# Mutations in a minibinder against a DUF5072 family protein

The binder covered a patch of strands and adjoining loops, extending to the C-terminal tail, on a DUF5072 family protein from Anaerofustis. All structures and outcomes were computed rather than measured, and the predicted effects may be mistaken.

Target: MLKQLNYTDLISAIQKRIEENTGIRCYDMVPINAPSPFYYVEITGKRKSDTKTMFCETYNVMIHALSKASSSSVGIFDLINKLEEAMTEDIVLPEGFNLIMQTQISMNNLITEETKEKHAIFQYDFKISYGFKCK

Starting binder (90 residues): SFFRFNNPEDKRKLFRKMISFFKEYVKEEGIDDDDVIEVLEELYDEYEEVVKRYEEDDQDDDDDEDQELLEVAKEFLKELEALIEEYKKR

Predicted complex (target, then binder):
């Protein structure tokens, strides 16, 4: 029987990649009063995406970037640029799971008033193979 | 293009892991040699098509990273071909 990837292992792999490559904390559950700047990650969906030869699922992941309130966009664009650079390197999955594609679907910088934290939202897809289709 | 946004070393690691995982799977599950050959040939065809599409779409030949990605994919195809030949001799 094929094992599916544990959701928390996927989350942990994403957190590790982001934190290692940006030096900025990435949460899976944001603590009360967490100080900006930070990222946080959540799995928002999963769908089957088999190929002819492999069992695959694609995970939809949302990554949030939050920077301090400011009259300037420099802080939020710094977070945006750092995350995009960090995610040019693939996450590392446990044995038995192969990352076929890691793709940014979108980035949305939410325009806010100067008195509010700046916020950007990324959508990523992770296509992951669990095994081969043998007839 | 299939290779857009991909780091060549990450793809090299992927292909090595796919080969290693496949070999372990075949051994542990005792997959019949004819079935192994069939899967390997389909995988070969899938990635050969990817390589051909990449070569047809990419008229810009001054991107060293894209050229390295192509070489990584061709190395993968050679490994698959060698495995197919190995199983055909058994």
């Amino acid at each position: 029987m094929l094992k599916q990837l544990n959701y928390t292992d996927l989350i942990s792999a994403i957190q590790k990649r982001i934190e290692e490559n940006t030096g900025i904390r990435c949460y899976d559950m944001v603590p009360i009063n967490a100080p900006s700047p930070f990222y946080y990650v959540e799995i928002t969906g999963k769908r089957k995406s088999d190929t002819k030869t492999m069992f695959c699922e694609t995970y939809n992941v949302m990554i949030h970037a939050l920077s301090k309130a400011s009259s300037s966009s420099v802080g939020i664009f710094d977070l945006i640029n750092k995350l995009e650079e960090a995610m040019t390197e693939d996450i590392v999955l446990p044995e038995g799971f192969n990352l076929i594609m890691q793709t940014q679907i979108s980035m949305n910088n939410l325009i806010t008033e100067e008195t509010k934290e700046k916020h950007a939202i990324f959508q990523y897809d992770f296509k992951i193979s669990y095994g081969f289709k043998c007839k | 293009s299939f290779f857009r946004f991909n780091n060549p070393e990450d793809k090299r690691k992927l292909f090595r892991k796919m080969i290693s995982f496949f070999k372990e799977y075949v051994k542990e599950e005792g997959i019949d040699d004819d079935d192994v050959i069939e899967v390997l040939e389909e995988l070969y065809d899938e990635y050969e098509e990817v390589v051909k599409r990449y070569e047809e779409d990419d008229q810009d030949d001054d991107d060293d990273e894209d050229q390295e990605l192509l070489e990584v994919a061709k190395e993968f195809l050679k490994e698959l071909e060698a495995l197919i030949e190995e199983y055909k001799k058994r």

Binder helix 2 ran from the target's D90 loop, across N98 and I100, to Y130–C134, while helix 3 lay against target T53 and C134. Each trial was compared with the parent sequence, meaning the best design up to that point.

## Trial 1: D10G, L14I

D10G with L14I left predicted affinity about the same, and neither was kept. In helix 2, glycine gave up a hydrogen bond to the backbone of target D90 but also removed a nearby like charge, effects that may have offset each other. Isoleucine loosened leucine's packing on target N98 and I100.

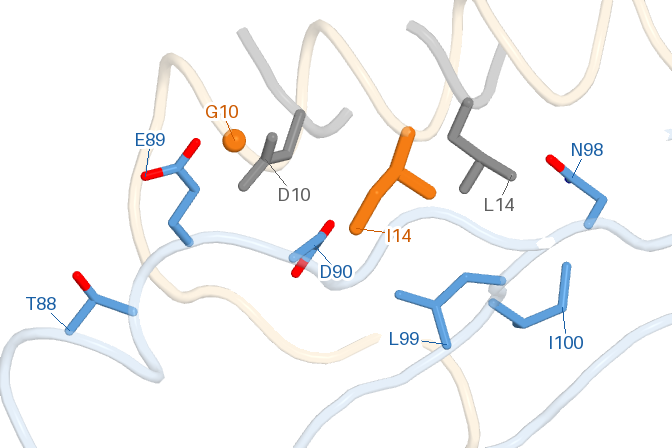
D10G and L14I near target D90, N98 and I100, with old side chains gray, new ones orange and target residues blue. In every panel, a dashed line is a polar contact in that particular model; the description keeps to bonds found in a majority of the models.

## Trial 2: F22N, V39E, E42D

F22N, V39E and E42D were predicted to impair binding severely and were discarded. No reliable pose emerged. F22 had rested on target F132 and V39 on target C134, so polar replacements probably spoiled a hydrophobic patch. E42 had only grazed the target.

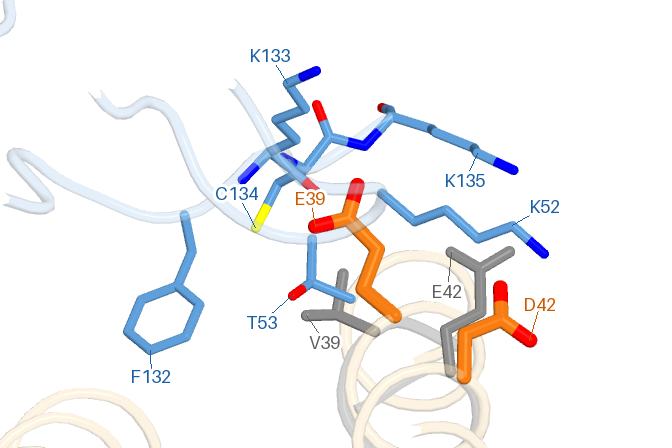
V39E and E42D laid onto the earlier pose, near target K52, T53 and F132–K135.

## Trial 3: E38Q, E46A

E38Q with E46A was expected to give a far weaker binder and was dropped. The complex could not be placed confidently. Of these helix 3 residues, E38 had no steady contact, whereas E46 had hydrogen-bonded to target T53, making alanine the likelier cause.

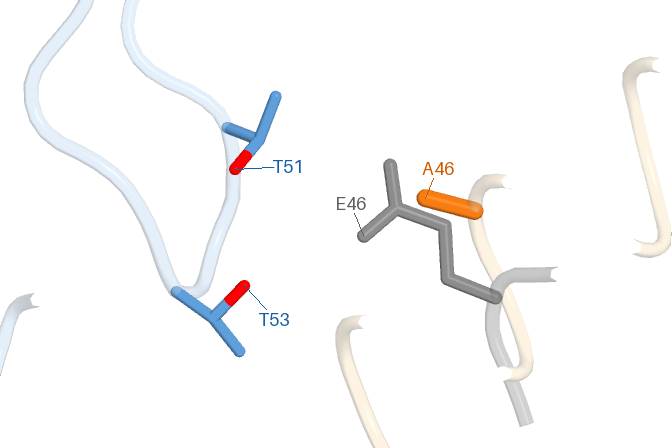
E46A beside target T51 and T53.

## Trial 4: D10W, E42D, L43P

With D10W, E42D and L43P, predicted affinity was much lower, and the parent sequence stood. There was no dependable pose. Proline replaced a leucine packed on target T53 and may have disrupted helix 3, although the bulky tryptophan facing target D90 could also have contributed.

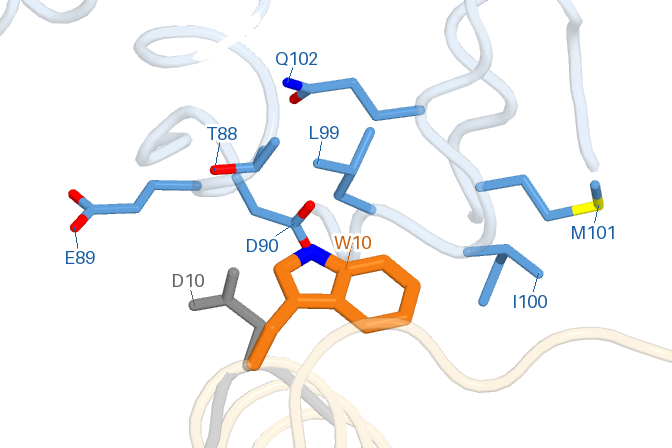
D10W laid onto the earlier pose, near target T88–D90 and L99–Q102.

## Trial 5: F21Y, F22G

F21Y and F22G made the modelled interaction far weaker and were rejected. The binder's position became uncertain. F21 had covered target G96 and Y130–F132, with F22 also on F132. Glycine removed a ring and probably destabilized helix 2, but tyrosine's share could not be separated.

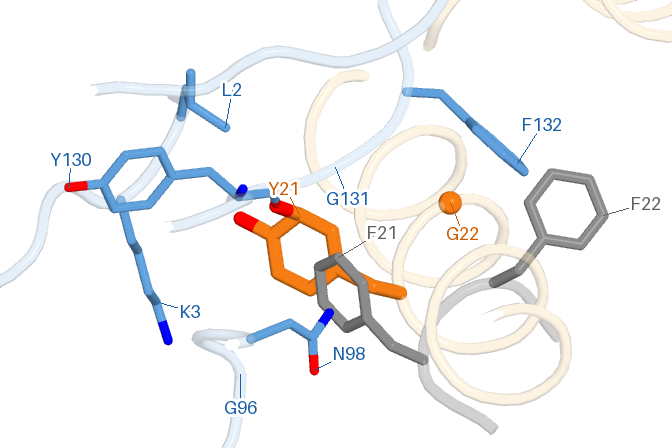
F21Y and F22G near target G96, N98 and Y130–F132.

## Trial 6: D10K, E42D

D10K with E42D was predicted to improve binding, and both entered the parent sequence. Lysine replaced the like-charge pairing at target D90 with a salt bridge, a plausible source of the gain, while D42 barely reached target T53. Binder F5 and F21 gained packing, though K11 and L14 lost contact with target I100.

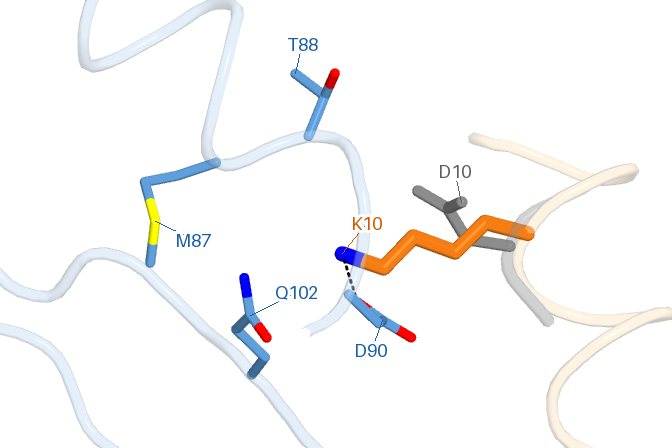
D10K near target T88 and D90, with the old binder laid onto the new pose.

## Trial 7: F2I, K17N, V39L

Predicted affinity was higher with F2I, K17N and V39L, and all were carried forward. Their own contacts explained little: position 2 stayed off the target, position 17 still brushed target N98, and L39 kept target C134 but lost F132. Binder E46 gained backbone hydrogen bonds to target K52 and T53, suggesting a better-seated helix 3.

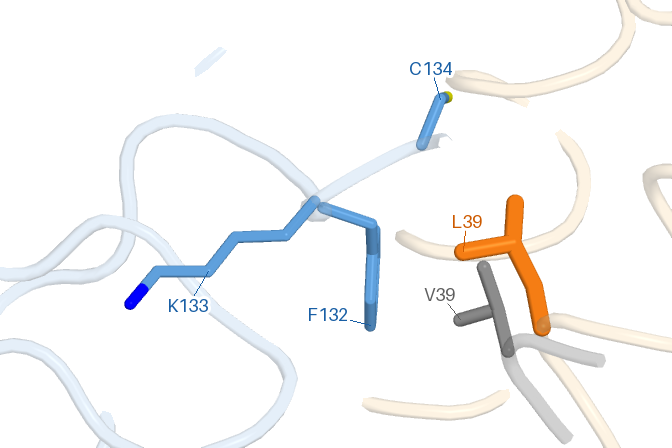
V39L beside target F132–C134.

## Trial 8: K13R, Y25D

K13R with Y25D was expected to hurt binding greatly and was not kept. In helix 2, R13 gained a salt bridge with target D90. D25 retained tyrosine's hydrogen bond to the target F132 backbone but lost its packing on G131, and binder E46 lost its backbone hydrogen bonds. Losing the ring probably outweighed the new charge pair.

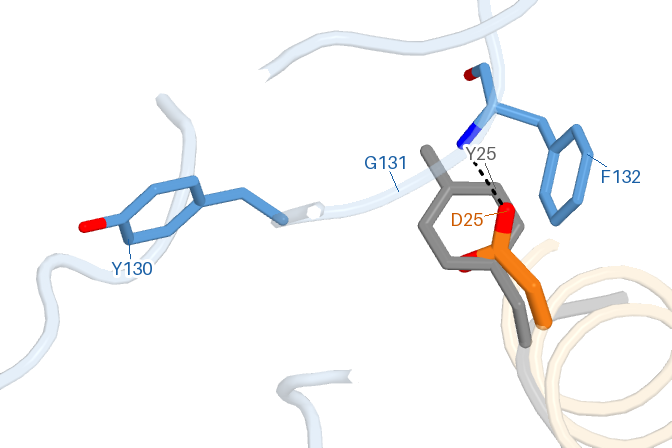
Y25D beside target Y130–F132.

## Trial 9: K10L, I31N

The modelled interaction became much weaker with K10L and I31N, which were set aside. No credible pose remained. Leucine could not form the salt bridge with target D90, and asparagine put a polar group where the loop residue I31 had packed on target C134. Either could have mattered.

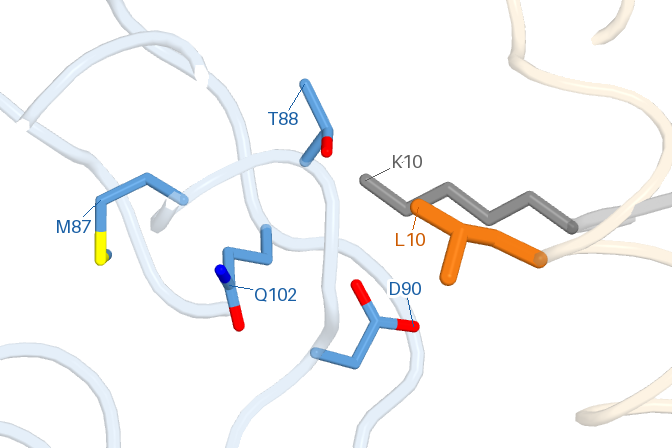
K10L laid onto the earlier pose, near target T88 and D90.

## Trial 10: F21Y, F22S

F21Y and F22S were predicted to impair binding, so the parent sequence was retained. Y21 hydrogen-bonded to target S129 and the G131 backbone but no longer packed on G96, F97 or Y130, and S22 scarcely reached target F132. The pose shifted, moving binder K10 from target D90 to E89. The new polar contacts apparently did not replace the aromatic packing.

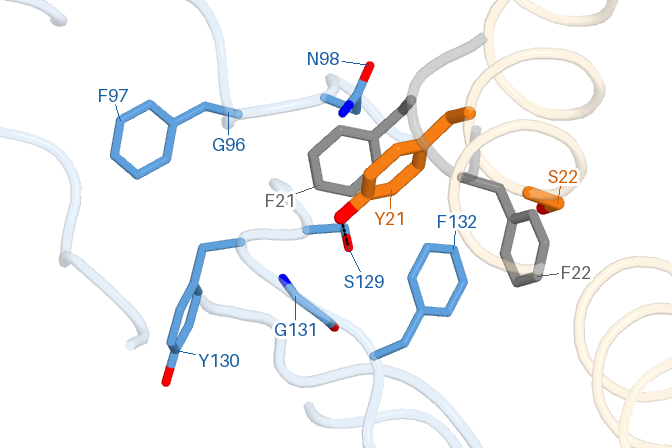
F21Y and F22S near target G96–N98 and S129–F132.

## Trial 11: E29Q, E38K

E29Q with E38K made no appreciable difference to predicted affinity and was not adopted. The glutamates had only grazed target M1 and K135, respectively, and neither replacement made steady contact, consistent with peripheral positions.

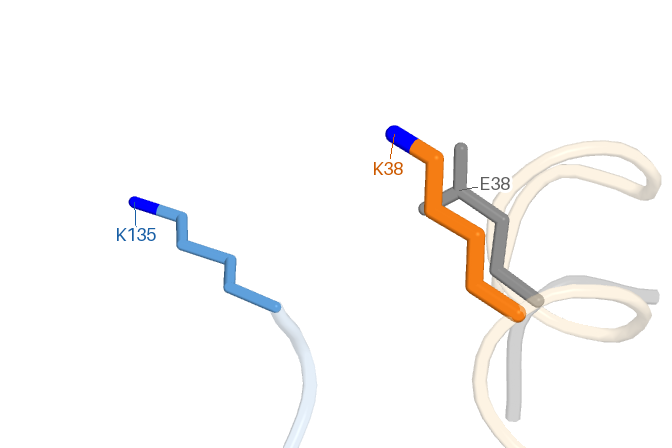
E38K near target K135.

## Trial 12: M18I, D42M, E46D

M18I, D42M and E46D were expected to yield a much weaker binder and were discarded. I18 only skimmed target M54, where methionine had packed, and M42 lost the salt bridge D42 had made with target K135. The shorter D46 still touched target K52 but lost the hydrogen bonds to K52 and T53, presumably for lack of reach. The losses could not be apportioned.

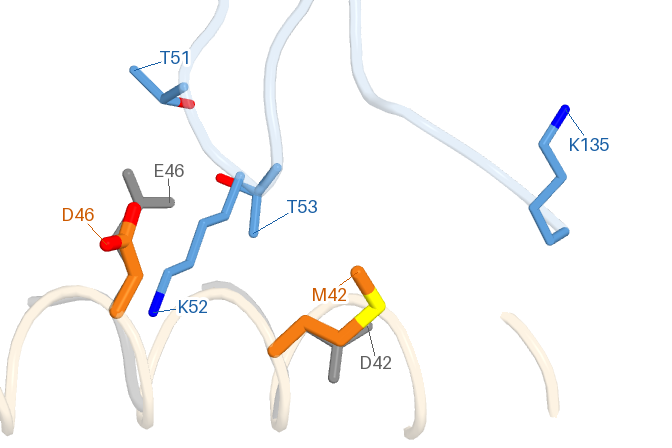
D42M and E46D near target T51–T53 and K135.

## Trial 13: K10R, N17A

Predicted binding was essentially unchanged by K10R and N17A, and neither was retained. Arginine preserved the salt bridge with target D90 and added backbone hydrogen bonds to target T88 and Q102, without evident benefit. Alanine, like asparagine, lay at the fringe of target N98.

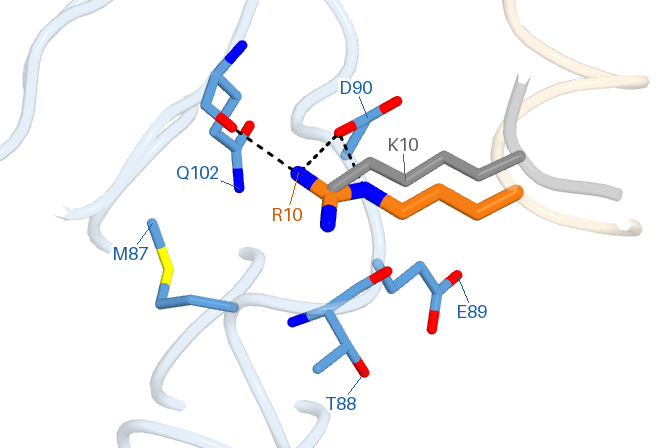
K10R near target T88, D90 and Q102.

## Trial 14: M18L, E55Q

M18L with E55Q strengthened the modelled interaction, and both joined the parent sequence. In helix 2, L18 kept methionine's packing on target M54 and added F132, while binder L14 gained contact with target L99. Position 55 stayed off the interface, so a better hydrophobic fit by leucine was the likelier explanation.

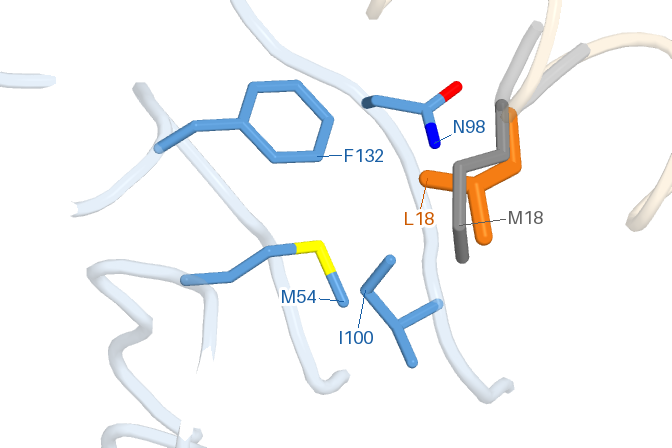
M18L among target M54, N98, I100 and F132.

## Trial 15: R4H, F5P

R4H and F5P were expected neither to help nor to hurt, and were left out. Histidine lost arginine's packing on target T103, and position 5 had no steady contact before or after. Helix 1 appeared to contribute little.

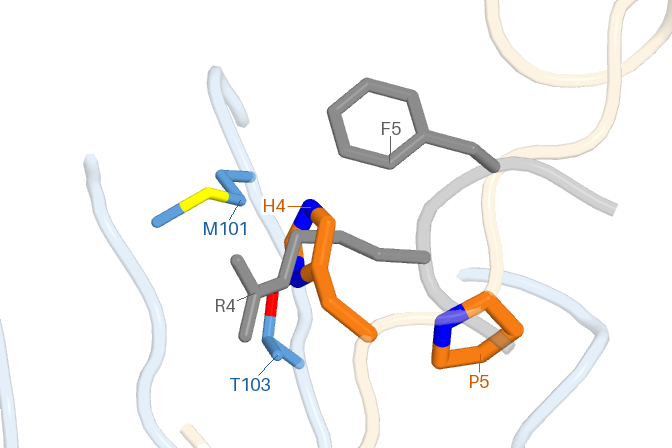
R4H and F5P near target M101 and T103.

## Trial 16: Y25D, L80I

Predicted affinity was lower with Y25D and L80I, which were rejected. Position 80, in helix 4, stayed clear of the target. D25 again held the target F132 backbone but lost G131. Binder E46 and E49 lost polar contacts with target K52, suggesting that the change also unsettled helix 3.

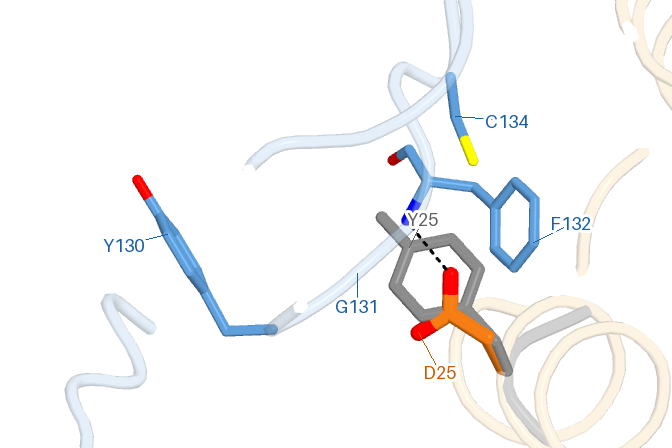
Y25D near target Y130–F132 and C134.

## Trial 17: R4H, Y25D

R4H with Y25D was predicted to impair binding sharply and was dropped. H4 still packed on target T103, whereas D25 lost target G131 and binder L18 lost target F132. Since R4H had been tolerated in trial 15, the aspartate was probably responsible.

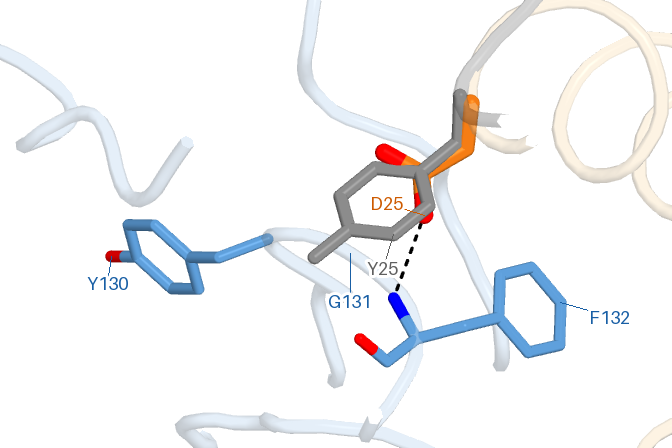
Y25D next to target Y130–F132.

## Trial 18: F3M, R4H

F3M and R4H left the modelled interaction about as strong, and the parent sequence stood. Position 3 made no steady contact, and H4 traded packing on target T103 for a glancing contact with T88, again suggesting a tolerant helix 1.

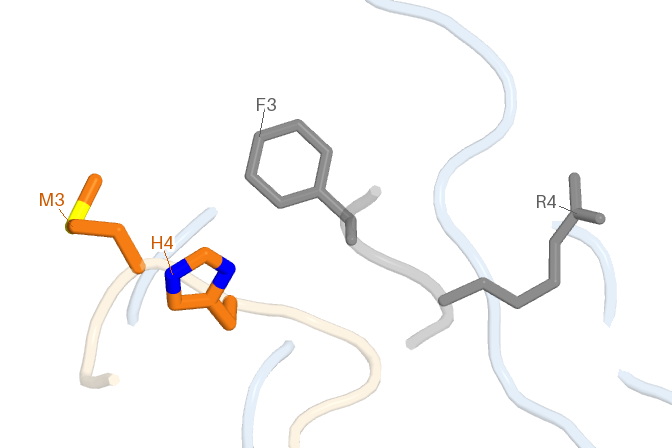
F3M and R4H, with the old binder laid onto the new pose and no target residue close enough to draw.

## The final design

The best design came from trial 14 and carried F2I, D10K, K17N, M18L, V39L, E42D and E55Q. It was expected to be a far stronger binder than the start, and its interface was predicted with confidence.

Final binder: SIFRFNNPEKKRKLFRNLISFFKEYVKEEGIDDDDVIELLEDLYDEYEEVVKRYQEDDQDDDDDEDQELLEVAKEFLKELEALIEEYKKR

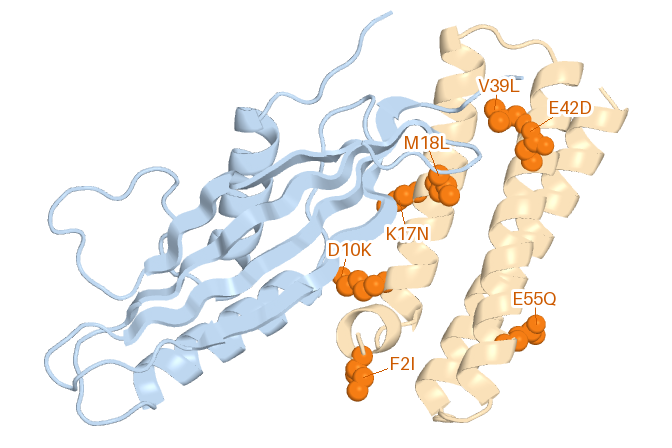
The final complex, with the target pale blue, the binder pale orange and side chains that differ from the start as orange spheres.

## What this target wants from a binder

The predictions favored a hydrophobic core on binder helix 2: leucine at 18 against target M54 and F132, phenylalanines at 21 and 22 over G96–N98 and S129–F132, and tyrosine at 25 on G131 and F132. Nonpolar residues at binder positions 31 and 39 covered target C134, and L43 rested on T53.

Around this core, the models favored acidic side chains on helix 3. Binder E46 was long enough to hydrogen-bond to target T51–T53, while D42 paired with target K135 and E49 with K52. Lysine or arginine suited binder position 10, facing target D90, although that salt bridge was not among the final model's steady contacts. Binder positions 3–5, 17, 29 and 38 tolerated change.

The clearest mutation to avoid was Y25D. The predictions also disfavored variants with small or polar residues at 22, polar ones at 31 or 39, shorter ones at 46, or proline at 43, though each came with other mutations. Extra hydrogen bonds and salt bridges did not appear to compensate for lost aromatic packing.